Fitting a Minibinder to an Anti-Sigma Factor

How does a small protein grip a surface that is part helix and part strand? This site on an Amycolatopsis anti-sigma factor mixes oily side chains, which readily shed water, with polar groups, which need new partners when buried. Every structure and outcome here is computed, and none comes from an assay.

Target: MVELRLPADRDLLFLARMVAEGLAGTGGFSLDELADLRLAVEEAVSVIALRADDGAEVECVFRRNSRITVTMATSSSAMLPPGPDEVGWHILRALTDSVATWTEPGPDPHGWRLCLEFTKEPRTGGP

Starting binder, 65 residues: MKSKLEQIQELKEVFRENLREIGANGGKVELLASDGTPRRFDSAEDAFRFNAAEFAARVNAVLAQ

In silico complex, binder last:
């Protein structure tokens, strides 16, 4: 498990992609799957950062077993997560094996914790 | 005095250099932990995991300053 905490600043969010790429180096991913993973992280970060409160951090958690799991969370005033009608969600579904978004109560009674999670499985050895 | 951005650029350079070293040596590498302690690896998987974890930990520390 690798944790990364970033300000919701477009100039720093690429760091999440670098961590995901580093973990994908353990193998099993084709070049096309690595490209999709990079794009998925970039899209996920954009979706979450667009909805982050001013001054909020984006907490990223990366797990690698047979698959890579990326979980992102931020503080948001939005109660409803991005829905399946949004372009960013469709892009993530196309690039990943699973994607989910949800909200949880935040520490502030008027705030929310917006969460996004996706998984990417290597297809090495299968069709 | 180095800025946060300059510190992050240095961390990126080390991270990428370590990736090249791990790839070139099949995971038989010696990498420095953030405290300067050398760590030896015989597995590419272990070396890549360590490199990613150290990079994230150092980035988190820089940004918390």
């Amino acid at each position: 498990m690798v944790e990364l905490r970033l300000p919701a600043d477009r100039d720093l969010l690429f760091l999440a992609r670098m961590v995901a790429e580093g973990l994908a180096g353990t193998g099993g991913f084709s070049l096309d799957e690595l490209a999709d993973l990079r794009l998925a992280v970039e899209e996920a970060v954009s979706v979450i950062a667009l909805r982050a409160d001013d001054g909020a951090e984006v907490e990223c958690v990366f797990r690698r077993n047979s698959r890579i799991t990326v979980t992102m969370a931020t503080s948001s005033s939005a109660m409803l997560p991005p829905g399946p009608d949004e372009v960013g969600w469709h892009i993530l579904r196309a690039l990943t094996d699973s994607v989910a978004t949800w909200t949880e109560p935040g520490p502030d009674p008027h705030g929310w914790r917006l969460c996004l999670e996706f998984t990417k499985e290597p297809r090495t050895g299968g069709p | 005095m180095k800025s946060k951005l300059e510190q992050i650029q240095e961390l990126k350079e080390v991270f990428r250099e370590n990736l090249r070293e791990i790839g070139a040596n099949g995971g038989k590498v010696e990498l420095l932990a953030s405290d300067g302690t050398p760590r030896r690896f015989d597995s590419a998987e272990d070396a890549f995991r360590f490199n990613a974890a150290e990079f994230a930990a150092r980035v988190n520390a820089v940004l918390a300053q």

Each design is compared with the working design, the best so far, which is initially this starting binder. All mutations are in the binder.

Q: Does N60E weaken binding?

A: Yes, it is predicted to, so Asn60 stays. From binder helix 2, this asparagine hydrogen-bonds to the backbone of target Glu3 and Arg5 and rests against Leu4. The variant has no reliable pose, but glutamate's side chain cannot donate a hydrogen bond, which probably spoils that pairing.

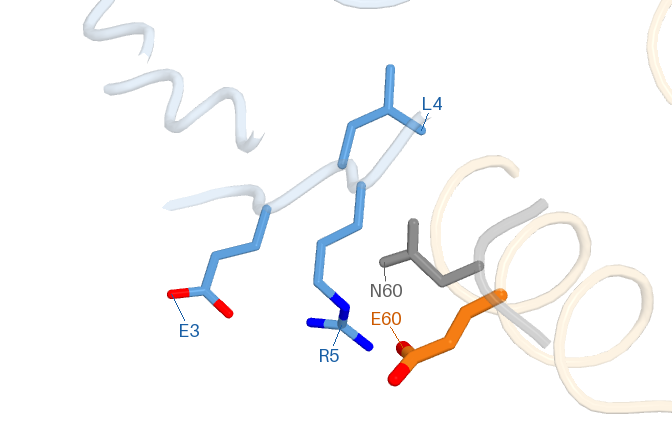
N60E is overlaid on the earlier pose, with the old side chain gray, the new one orange, and target Glu3, Leu4 and Arg5 blue. Here and below, any dashes link polar atoms that lie close in one sampled model; the description keeps to bonds found in a majority of the models.

Q: Any binding penalty from F15L/F48K?

A: Yes, a large predicted penalty, and the pair is dropped. Binder Phe15, in helix 1, lies against target Met18, while binder Phe48, in helix 2, covers target Gly25 and Thr26. Removing both rings probably sacrifices buried surface, though this design cannot be placed confidently and does not separate their effects.

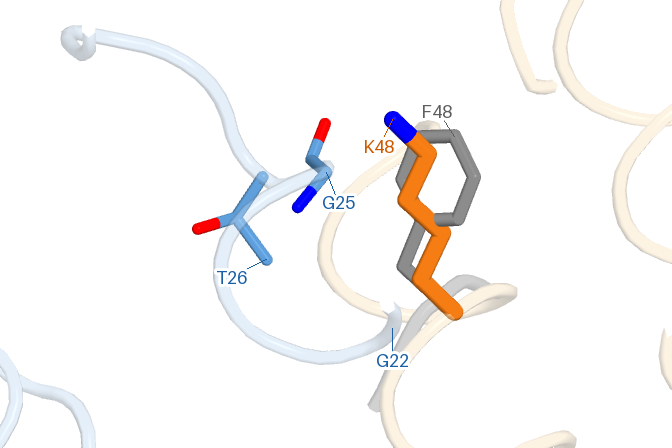
F48K is overlaid on the earlier pose beside target Gly22, Gly25 and Thr26.

Q: In the model, does A53V/A56P tighten or loosen the complex?

A: It loosens the modelled complex greatly, leaving no dependable pose, so both alanines stay. In helix 2, Ala53 grazes target Val2, and Ala56 grazes target Val2, Glu3, Leu4 and Val19. Proline may distort the helix and valine may crowd the strand, but neither is tested alone.

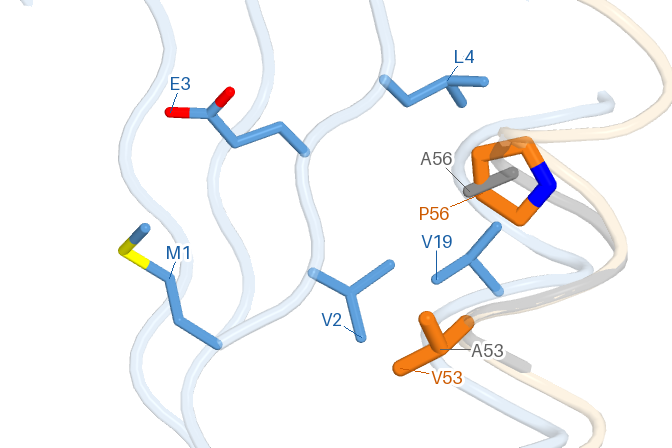
A53V/A56P is overlaid on the earlier pose near target Val2, Glu3, Leu4 and Val19.

Q: F15L alone would impair recognition of the target. True?

A: True, predicted recognition suffers, and Phe15 stays. The pose is uncertain, but leucine probably covers target Met18 less well than the ring does. The loss is smaller than with F15L/F48K, suggesting that F48K adds harm in that pair.

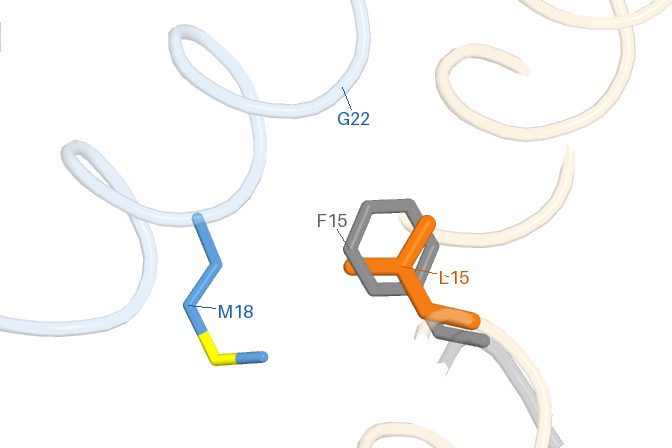
F15L is shown beside target Met18 and Gly22.

Q: Would you expect R49H to destabilise the complex?

A: No, the modelled complex is stabilised, and this becomes the working design. Arg49, in helix 2, touches target Arg64 and hydrogen-bonds to its backbone. His49 instead leans on target Leu23, and binder Ala56 settles against target Leu4. Nonpolar packing, with less positive charge near Arg64, plausibly outweighs the lost bond.

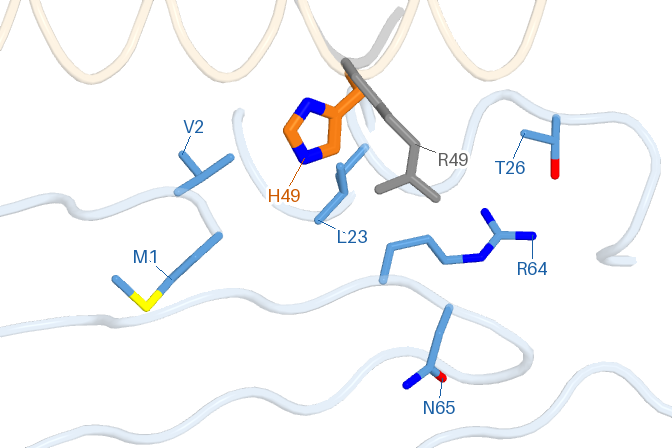
R49H is shown with target residues including Leu23 and Arg64.

Q: Does S43N weaken binding?

A: No, predicted binding looks unaffected, and Ser43 stays. Neither side chain keeps contact with the target from this binder loop, which probably explains the indifference.

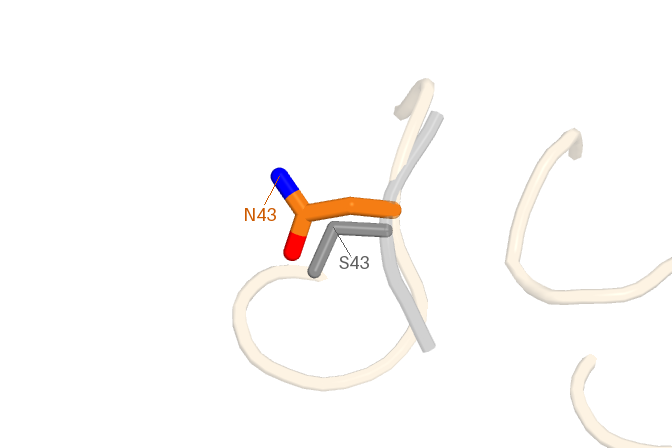
S43N is shown with no target residue close enough to draw.

Q: Any binding penalty from R16Q?

A: None; the prediction is a bonus, and Gln16 joins the working design. Arg16, in helix 1, only brushes target Met18 and, in the starting complex, lies near the positive target Arg17. Neutral glutamine fits against Met18 and presumably relieves that repulsion.

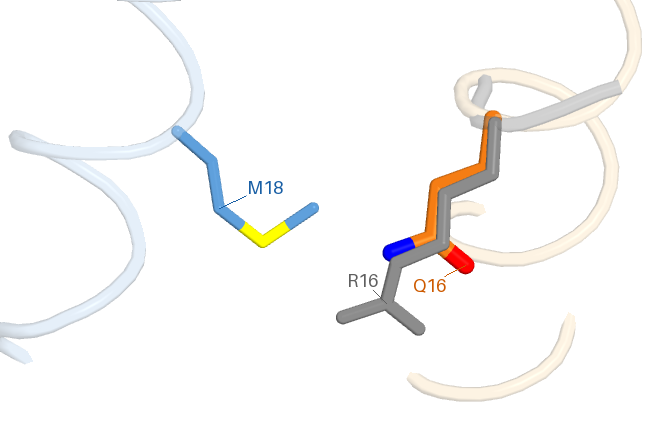
R16Q is shown beside target Met18.

Q: Does G23E tighten or loosen the modelled complex?

A: It tightens the modelled complex and is carried forward. Gly23, in binder helix 1, has no lasting target contact, whereas glutamate reaches target Thr26. That contact may help, as may replacing flexible glycine with a better helix former.

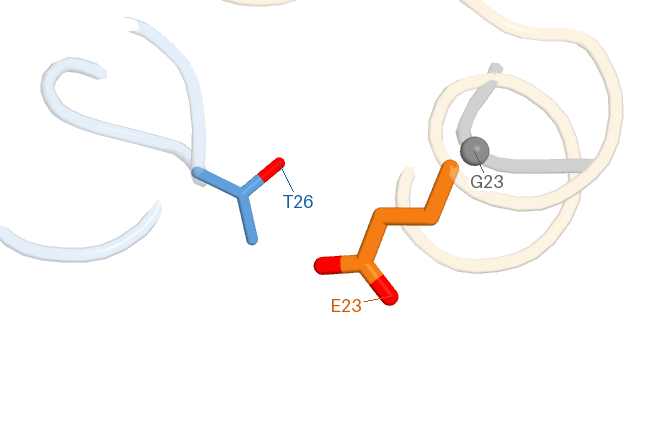
G23E is shown beside target Thr26.

Q: A52E would impair recognition of the target. True?

A: True, predicted recognition falls sharply, so Ala52 stays. Its methyl group, on helix 2, sits against target Leu23. No trustworthy pose emerges for glutamate, which is probably too large and too charged for this oily spot.

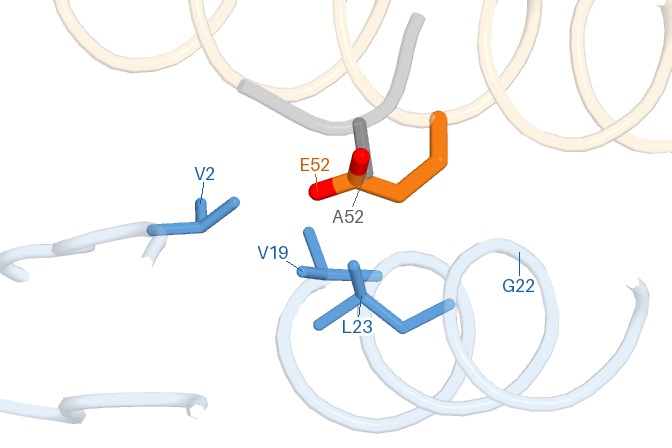
A52E is shown among target Val2, Val19, Gly22 and Leu23.

Q: Would you expect K12Y to destabilise the complex?

A: Yes, the complex is predicted to be less stable, and the mutation is dropped. Lys12, in helix 1, lies across target Phe14, Leu15 and Met18. Tyrosine keeps only Phe14 and Met18, while binder Gln16 and Phe55 both lose their packing against Met18. The bulky ring may disturb its neighbours' fit.

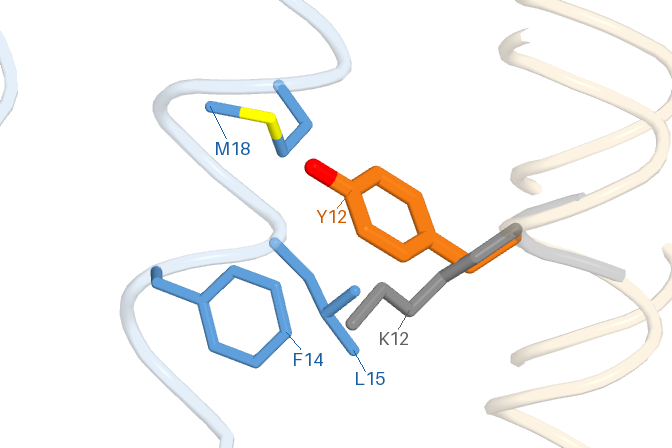
K12Y is shown beside target Phe14, Leu15 and Met18.

Q: Does N60K/L63Q weaken binding?

A: Yes, predicted binding weakens greatly, and neither is kept. In helix 2, lysine replaces the amide bonded to target Glu3 and Arg5, and polar glutamine replaces the leucine touching target Leu6. Either could hurt, and the variant's own contacts are uncertain.

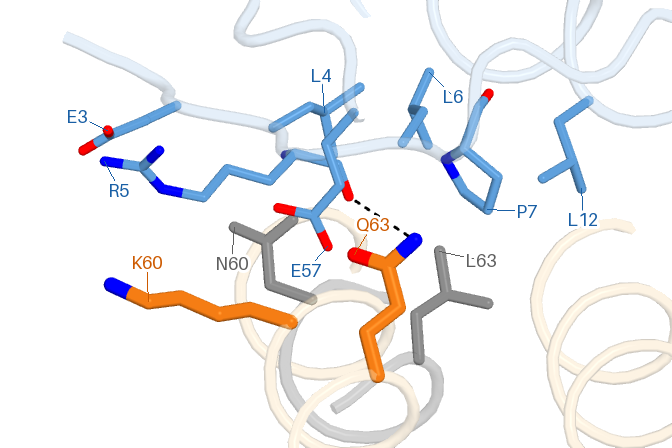
N60K/L63Q is shown with target residues including Glu3, Arg5 and Leu6.

Q: Any binding penalty from N60L?

A: Yes, a heavy computed penalty, with no reliable pose, so Asn60 remains. Leucine is close to asparagine in size, but its side chain cannot hydrogen-bond to the target strand. Filling the space is apparently not enough.

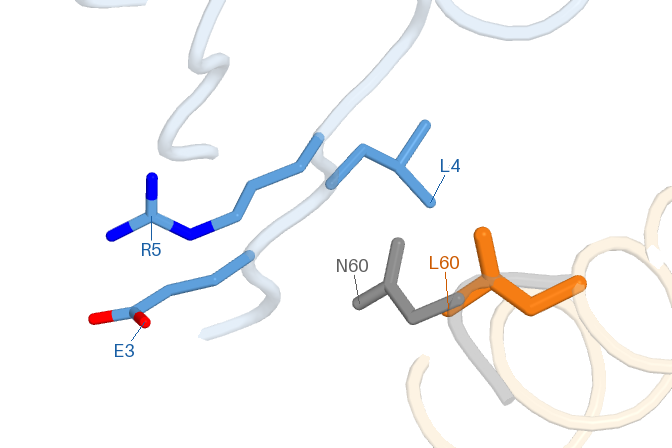
N60L is shown beside target Glu3, Leu4 and Arg5.

Q: Does L5F tighten or loosen the modelled complex?

A: Neither; the prediction is about the same, and Leu5 stays. This helix 1 leucine only skims target Leu12, and phenylalanine finds no steady contact, so its extra surface seems to go unused.

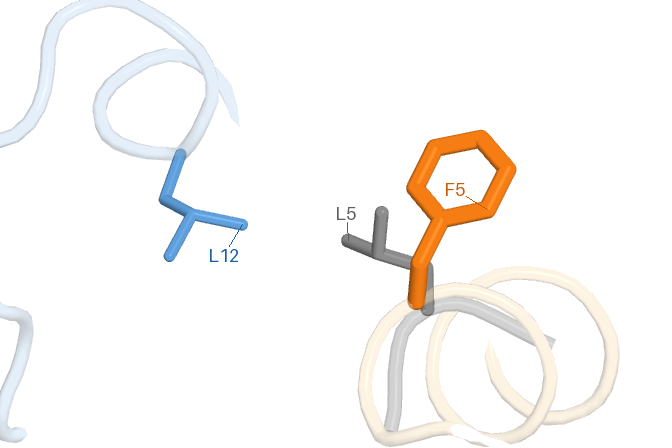
L5F is shown beside target Leu12.

Q: N60W would impair recognition of the target. True?

A: True, predicted recognition is severely impaired, and the working design stands. The variant cannot be placed with confidence. Like the other replacements here, tryptophan probably cannot match the compact donor and acceptor that asparagine offers the backbone of target Glu3 and Arg5.

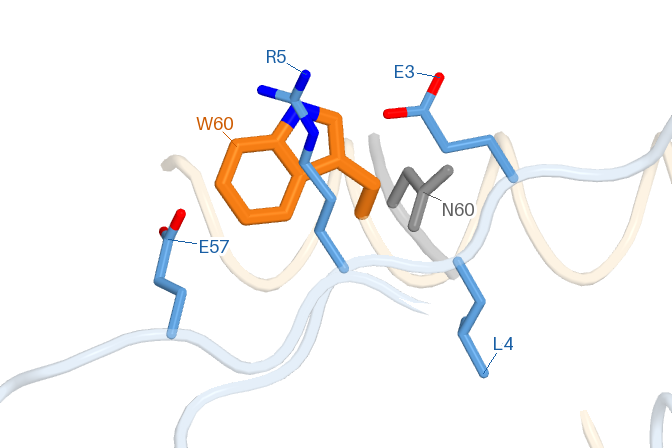
N60W is shown with target Glu3, Leu4, Arg5 and Glu57.

Q: Would you expect E23D to destabilise the complex?

A: No, computed stability stays about the same, and Glu23 is retained. The shorter aspartate hydrogen-bonds to target Thr26 where glutamate rests against it, apparently an even trade.

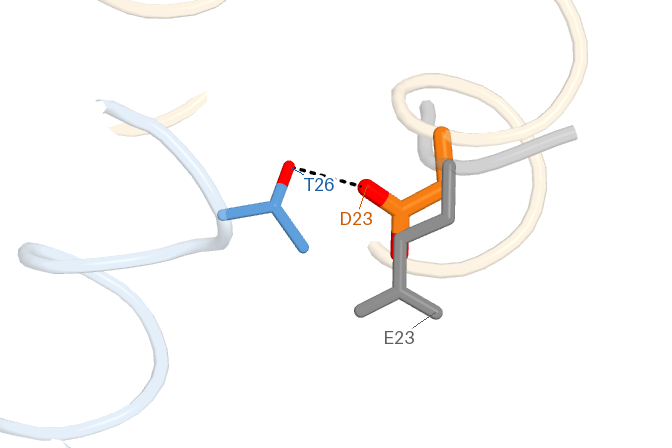
E23D is shown beside target Thr26.

Q: Does K12L/H49E weaken binding?

A: No, it strengthens predicted binding, and both enter the working design. Binder Leu12 meets target Phe14 and Met18 but not Leu15, and binder Phe55 loses Met18. Binder Glu49 keeps the contact with target Leu23 and adds a hydrogen bond to the backbone of target Met1. That bond may help, as may an oily residue smaller than tyrosine at position 12, but neither mutation can be credited alone.

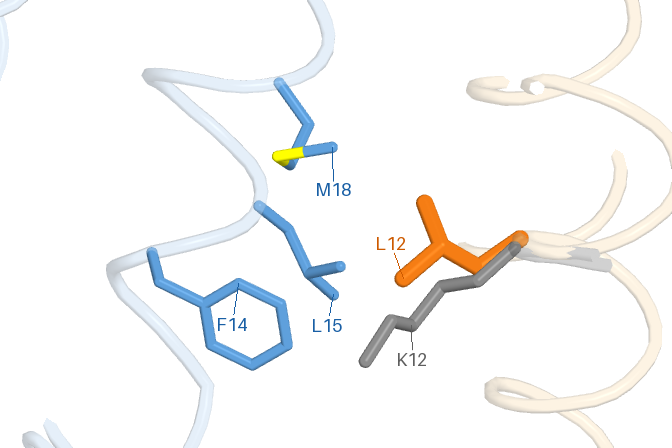
K12L is shown beside target Phe14, Leu15 and Met18.

The best design overall carries K12L/R16Q/G23E/R49E. It is predicted to bind far better than the start, with a confidently modelled interface.

Its sequence: MKSKLEQIQELLEVFQENLREIEANGGKVELLASDGTPRRFDSAEDAFEFNAAEFAARVNAVLAQ

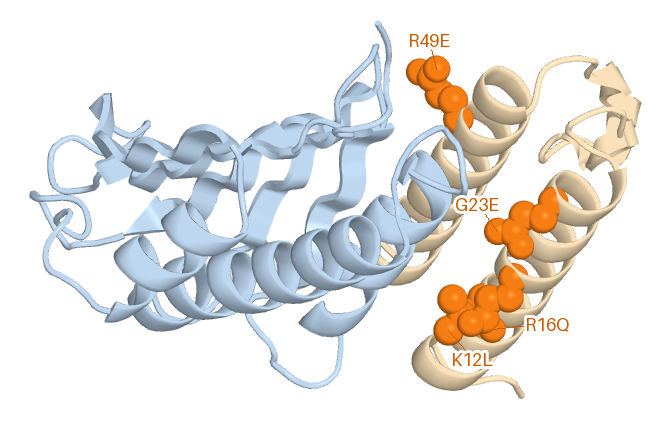
The whole final complex shows the target pale blue, the binder pale orange, and side chains differing from the start as orange spheres.

What does this target want? Along its strand, the predictions favour asparagine at binder position 60, bonded to the backbone of target Glu3 and Arg5. Around it, nonpolar Ala56 and Val59 meet target Leu4, and Leu63 meets target Leu6 and Leu12.

Against the target helix, they favour aromatic Phe15 and neutral Gln16 on target Met18, and small Ala52 on target Leu23. Binder Ile8, Leu12, Leu19, Phe48 and Phe55 complete the oily face. Position 49 does better with residues that reach target Leu23, and position 23 with glutamate or aspartate reaching target Thr26.

The predictions argue against replacing binder Asn60, shrinking Phe15, or placing glutamate at 52, tyrosine at 12 or arginine at 16 or 49. Lys48, Val53, Pro56 and Gln63 also warrant caution, though each appears only in a double mutation.